# Antibody variants against a DUF5666 domain

A methionine, set in a short helical stretch with a lysine close on either side in the sequence, is the most distinctive residue of this site. The target is a DUF5666 domain-containing protein from a Terriglobia bacterium, and the binder is an antibody Fv.

Target sequence: MKTVTTLTTVFLGLAVSSFAADFKGFVQDESCSTKPAMKGDAACAKRCIDRGQKAVLVTEDGKIFKLAEQDKIKEHAGHNVTITGKLDGDTISIEKVTM

Starting design: VH: QVQLQESGPGLVAPSQSLSITCTVSGFSVSKYTVNWVRQPPGKGLEWLGMIIPYGETYYNSALKSRLSISKDNSKSQVFLKMNSLHTDDTARYYCARISGDGMDYWGQGTTLTVSS VL: DIVLTQSPASLSASVGETVTITCRASGNVDEDLAWYQQKQGKSPQLLVYYATDLGDGVPSRFSGSGSGTQYSLKINSLQPEDFGSYYCQHSYSDPLTFGGGTKLEIK

Every structure and outcome here is computed, and none comes from an experiment. HC and LC mark the binder's heavy and light chains, each numbered sequentially. Residues without a chain label belong to the target.

At the start, HC CDR-H2 lies against P36, A37, K39, G40, V58 and E60. LC D32 and LC Y50 touch M38, and salt bridges join LC D32 to K35 and LC D53 to R51.

## 1. HC S99V

With HC S99V adopted, the binder is predicted to bind about as before. The serine in CDR-H3 only grazes D41 and A43, and the valine grazes D41 alone. A hydrophobic side chain probably gains little where it buries so little surface. The starting design stays.

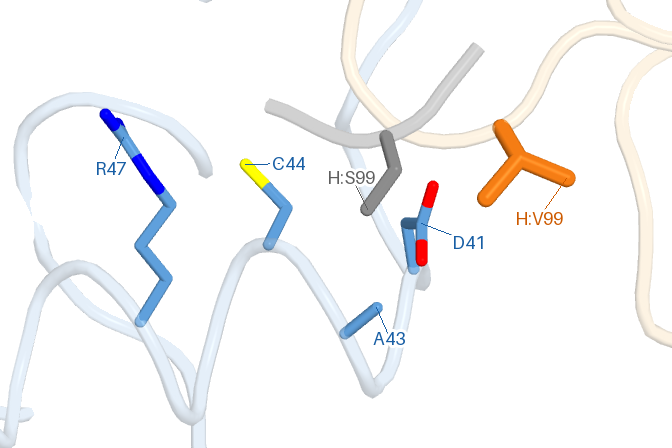
HC S99V near D41, A43, C44 and R47, with the old side chain gray, the new one orange and target residues blue. Throughout, dashed lines are the polar contacts of just the one model drawn; the text counts only contacts that most of the models share.

## 2. LC Y92S

Per the model, binding after LC Y92S moves upward. Tyrosine and serine alike merely brush K35 from CDR-L3. The differences lie elsewhere: LC D30 gains a salt bridge with K35, while LC Y50 stops packing against M38. Removing the ring may give the lysine room to reach the aspartate. This becomes the best design so far.

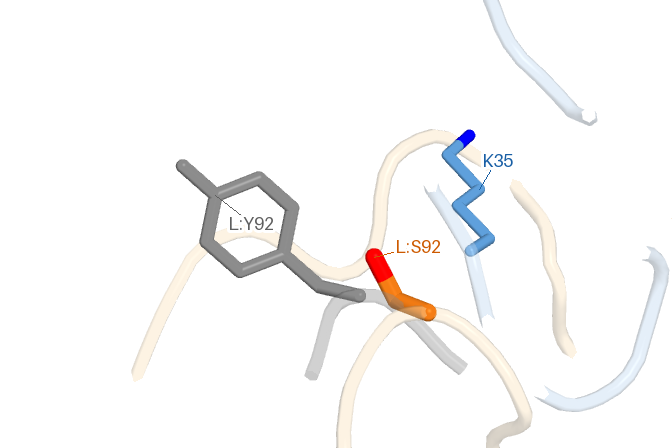
LC Y92S beside K35.

## 3. HC T33V, HC M50V, LC Y50H and LC S92H

If these edits are introduced together, the computed verdict is a large impairment. The model cannot place the binder reliably, so there are no new contacts to read.

Beforehand, HC M50 rests on P36 and A37, LC Y50 lies against C44 and R47, and HC T33 and LC S92 are marginal. Shortening the methionine could leave a gap, but no single edit can be blamed. All are dropped.

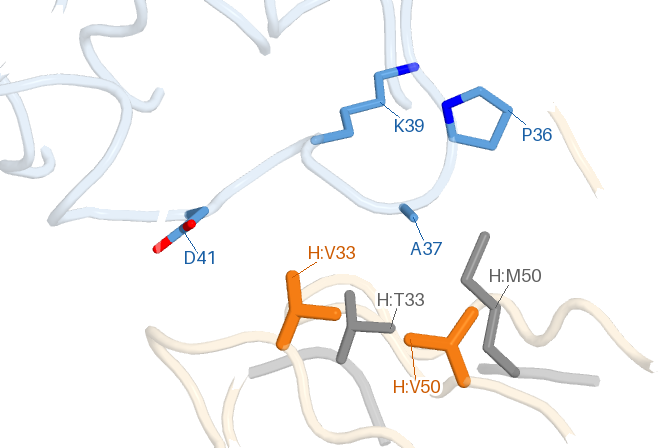
HC T33V and HC M50V with P36, A37, K39 and D41.

## 4. HC Y32R

Once HC Y32R is introduced, the binder is predicted to be neither tighter nor weaker. The CDR-H1 tyrosine has no consistent contact, and the arginine reaches D41 only lightly, without forming a salt bridge. Elsewhere, LC D53 regains its pairing with R51. Opposite charges that are merely nearby seem to offer little, and the edit is not kept.

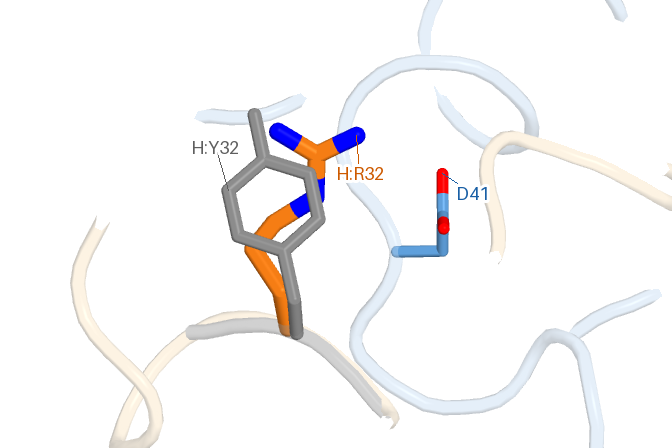
HC Y32R near D41.

## 5. LC Y50V

The LC Y50V variant outperforms the best design so far in predicted binding. In CDR-L2, the tyrosine packs against C44 and R47, whereas the valine keeps only R47. LC D53 also loses a salt bridge with R47.

These losses do not explain the gain. A compact side chain may simply fit more easily beside the arginine. The valine is carried forward.

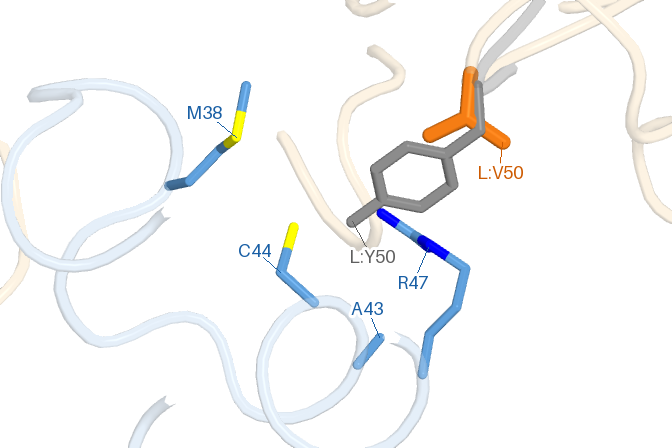
LC Y50V with M38, A43, C44 and R47.

## 6. HC S99R

With HC S99R adopted, the binder is expected to bind far more loosely. Arginine, like serine, only skims D41 and A43, so the contacts give no clear cause. A long, charged side chain may be hard to accommodate in this version of CDR-H3. The serine stays.

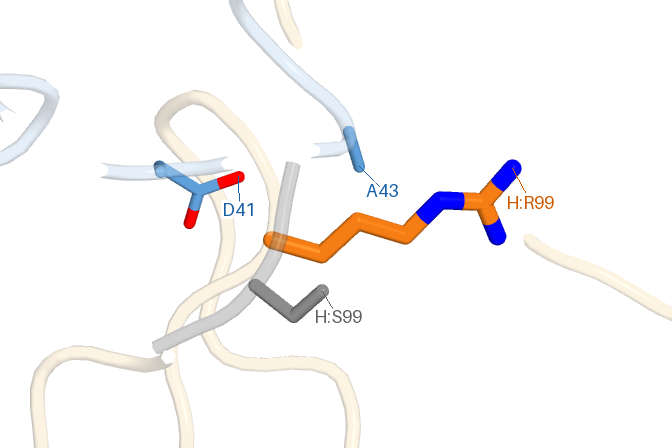
HC S99R near D41 and A43.

## 7. HC P53V, HC Y58F, HC I98F and HC D101G

After these edits, modelled binding rises above the best design so far. In CDR-H2, HC V53 packs on G40, which the proline only brushed, and HC F58 keeps the tyrosine's contact with P36. In CDR-H3, HC F98 settles against A37 and M38, where the isoleucine only grazed A37 and D41. HC G101 gives up the aspartate's packing on M38 and lightly touches M38 and C44.

A nonpolar ring thus replaces a carboxylate as the methionine's neighbor, which is chemically sensible. The credit belongs to the set, however, and all four edits are carried forward.

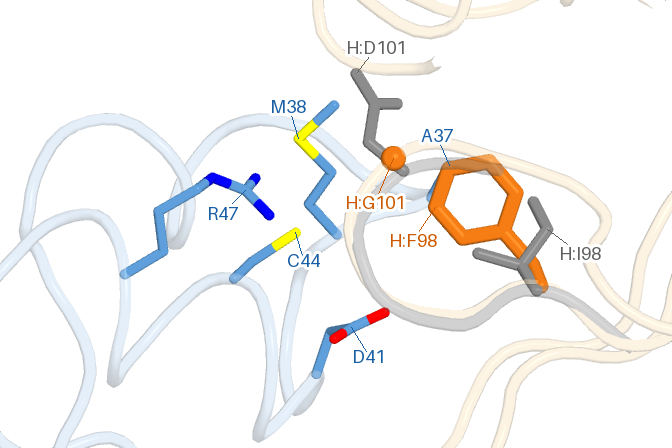
HC I98F and HC D101G with A37, M38, D41, C44 and R47.

## 8. HC Y54E, HC S99G, HC G100N and LC D30A

If this set is introduced, the prediction is for much poorer binding. HC Y54 spreads across K39, G40, V58 and E60, but glutamate retains only K39. LC A30 cannot make the salt bridge with K35, and HC G99 remains peripheral.

There are gains too. HC N100 keeps the glycine's backbone hydrogen bonds to D41 and R47, packs against A43 and R47, and adds a hydrogen bond to R47. HC T33 bonds to the A37 backbone. The lost ring and charge pair plausibly outweigh these, and the set is discarded.

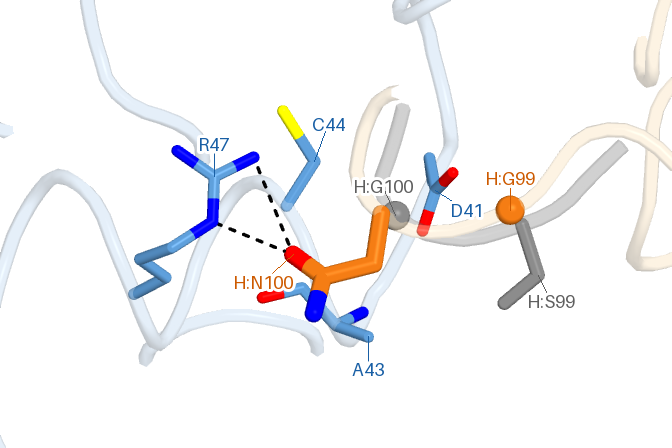
HC G100N and HC S99G with D41, A43, C44 and R47.

## 9. HC Y54F

Once HC Y54F is introduced, predicted affinity is essentially unchanged. Phenylalanine covers K39, G40, V58 and E60 just as tyrosine does. This suggests that the ring does the work and the hydroxyl is dispensable. The tyrosine is retained.

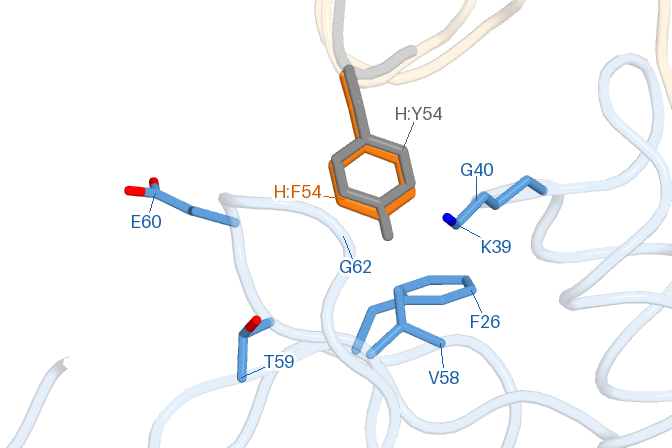
HC Y54F with F26, K39, G40, V58, T59, E60 and G62.

## 10. HC S99R

Made on the current background, HC S99R roughly matches the best design so far in computed binding. The arginine now packs against A43, where serine only skims D41 and A43.

The same edit was strongly unfavorable in variant 6. The HC edits adopted since then, including those at nearby positions 98 and 101, may have made room for it. An edit's effect can depend on its neighbors. With no gain, the serine stays.

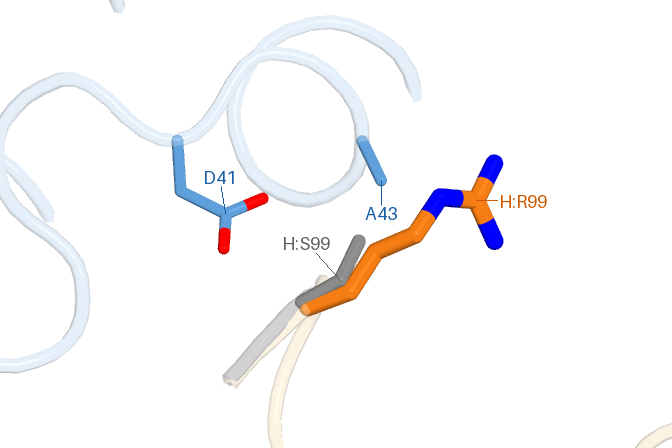
HC S99R alongside D41 and A43.

## 11. LC D53E

With LC D53E adopted, the binder is expected to hold the target about as before. Both acids form a salt bridge with R51, whose flexible side chain can presumably adjust to the extra methylene. The aspartate is kept.

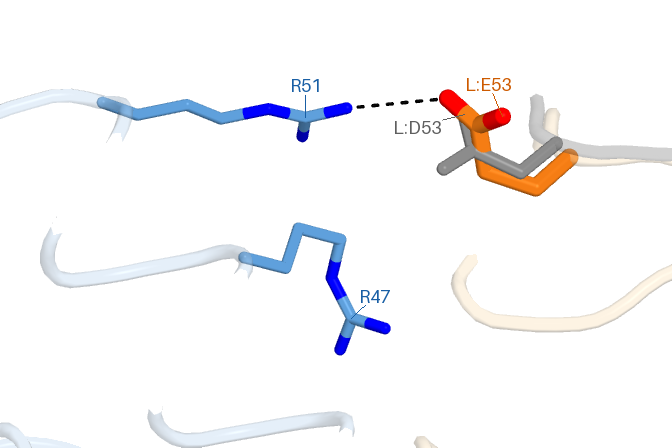
LC D53E with R47 and R51.

## 12. HC T33Y

Per the model, binding after HC T33Y falls sharply. The CDR-H1 threonine just touches A37. Tyrosine packs against A37 and K39 and hydrogen-bonds to the backbone of P36 and K39, but LC V50 loses its contact with R47.

The bulky ring may shift the target and spoil the fit on the LC side. More local contact need not make a better interface, and the edit is dropped.

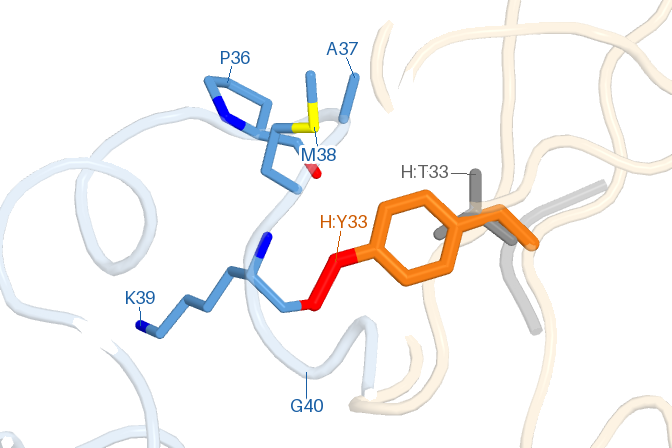
HC T33Y with P36, A37, M38, K39 and G40.

## 13. LC S92Q

If LC S92Q is introduced, the modelled verdict is little change. Glutamine lies against K35, which serine only brushes. Since a flexible, polar side chain does about as well as a small one, extra contact here appears to matter little. The serine remains.

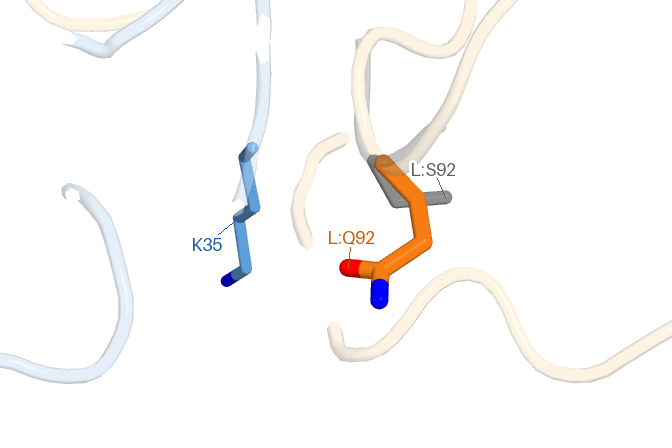
LC S92Q beside K35.

## 14. HC F98L, HC S99A, LC D53L and LC L96R

Once these edits are introduced, the binder is predicted to be much weaker. HC L98 keeps M38 but loses A37, and HC A99 only grazes D41. LC L53 forfeits the salt bridge with R51. In CDR-L3, LC R96 scarcely reaches A37, against which the leucine packed.

The losses spread: HC M50 leaves P36, LC D32 leaves M38, and LC D30 no longer pairs with K35. Disturbing the nonpolar cover around A37 is a plausible cause, though the edits cannot be separated. None is kept.

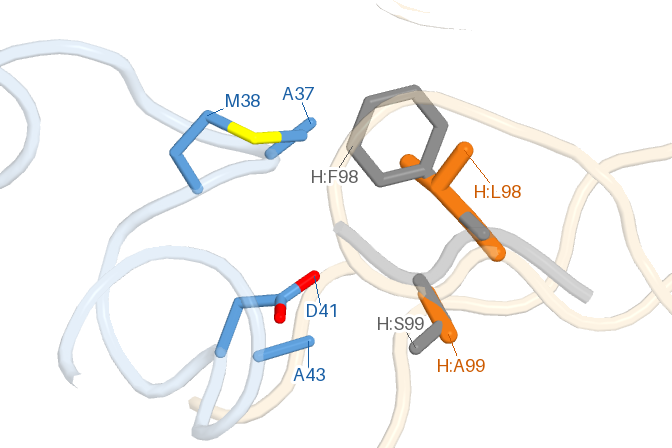
HC F98L and HC S99A with A37, M38, D41 and A43.

## 15. HC Y54M, LC D32M, LC D53W and LC D94I

This set underperforms the best design so far in predicted binding. HC M54 retains only V58 from the tyrosine's broad footprint. LC M32 keeps M38 but loses K35, including the salt bridge. LC W53 trades its predecessor's salt bridge for packing on R47 and R51, and LC I94 packs on P36, which the aspartate only grazed.

Elsewhere, LC V50 leaves R47 and LC L96 leaves A37. Added hydrophobic contact apparently fails to repay the lost ring and charge pairs. The set is not adopted.

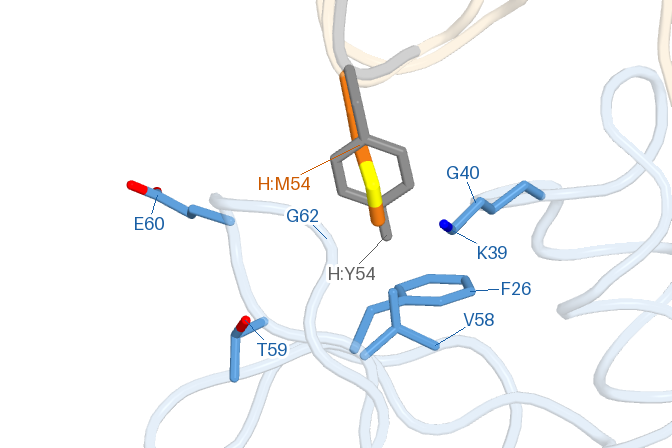
HC Y54M with F26, K39, G40, V58, T59, E60 and G62.

## What this target wants

The overall best is variant 7, carrying LC Y92S, LC Y50V, HC P53V, HC Y58F, HC I98F and HC D101G. It is predicted to bind far better than the start, with a confidently modelled interface.

Final design: VH: QVQLQESGPGLVAPSQSLSITCTVSGFSVSKYTVNWVRQPPGKGLEWLGMIIVYGETFYNSALKSRLSISKDNSKSQVFLKMNSLHTDDTARYYCARFSGGGMDYWGQGTTLTVSS VL: DIVLTQSPASLSASVGETVTITCRASGNVDEDLAWYQQKQGKSPQLLVYVATDLGDGVPSRFSGSGSGTQYSLKINSLQPEDFGSYYCQHSSSDPLTFGGGTKLEIK

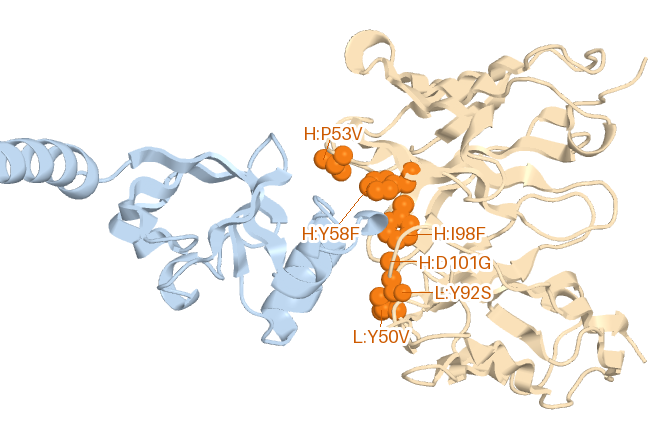
The final complex, with the target pale blue, the binder pale orange and side chains that differ from the start as orange spheres.

The predictions favor nonpolar cover over P36, A37 and M38, supplied by HC M50, HC F58, HC F98 and LC L96. Beside this, HC V53 meets G40, and an aromatic ring at HC 54, either tyrosine or phenylalanine, spans K39, G40, V58 and E60.

The basic residues are paired with acids: LC D30 and LC D32 with K35, and aspartate or glutamate at LC 53 with R51. The backbone of HC G100 bonds to D41 and R47. Valine is preferred to tyrosine at LC 50, and serine to tyrosine at LC 92, where glutamine also serves.

The predictions argue against tyrosine at HC 33 and show no benefit from arginine at HC 99, which is costly in one background. They also discourage removing the HC 54 ring, the LC acids or the nonpolar cover on A37, although that evidence comes only from combined edits.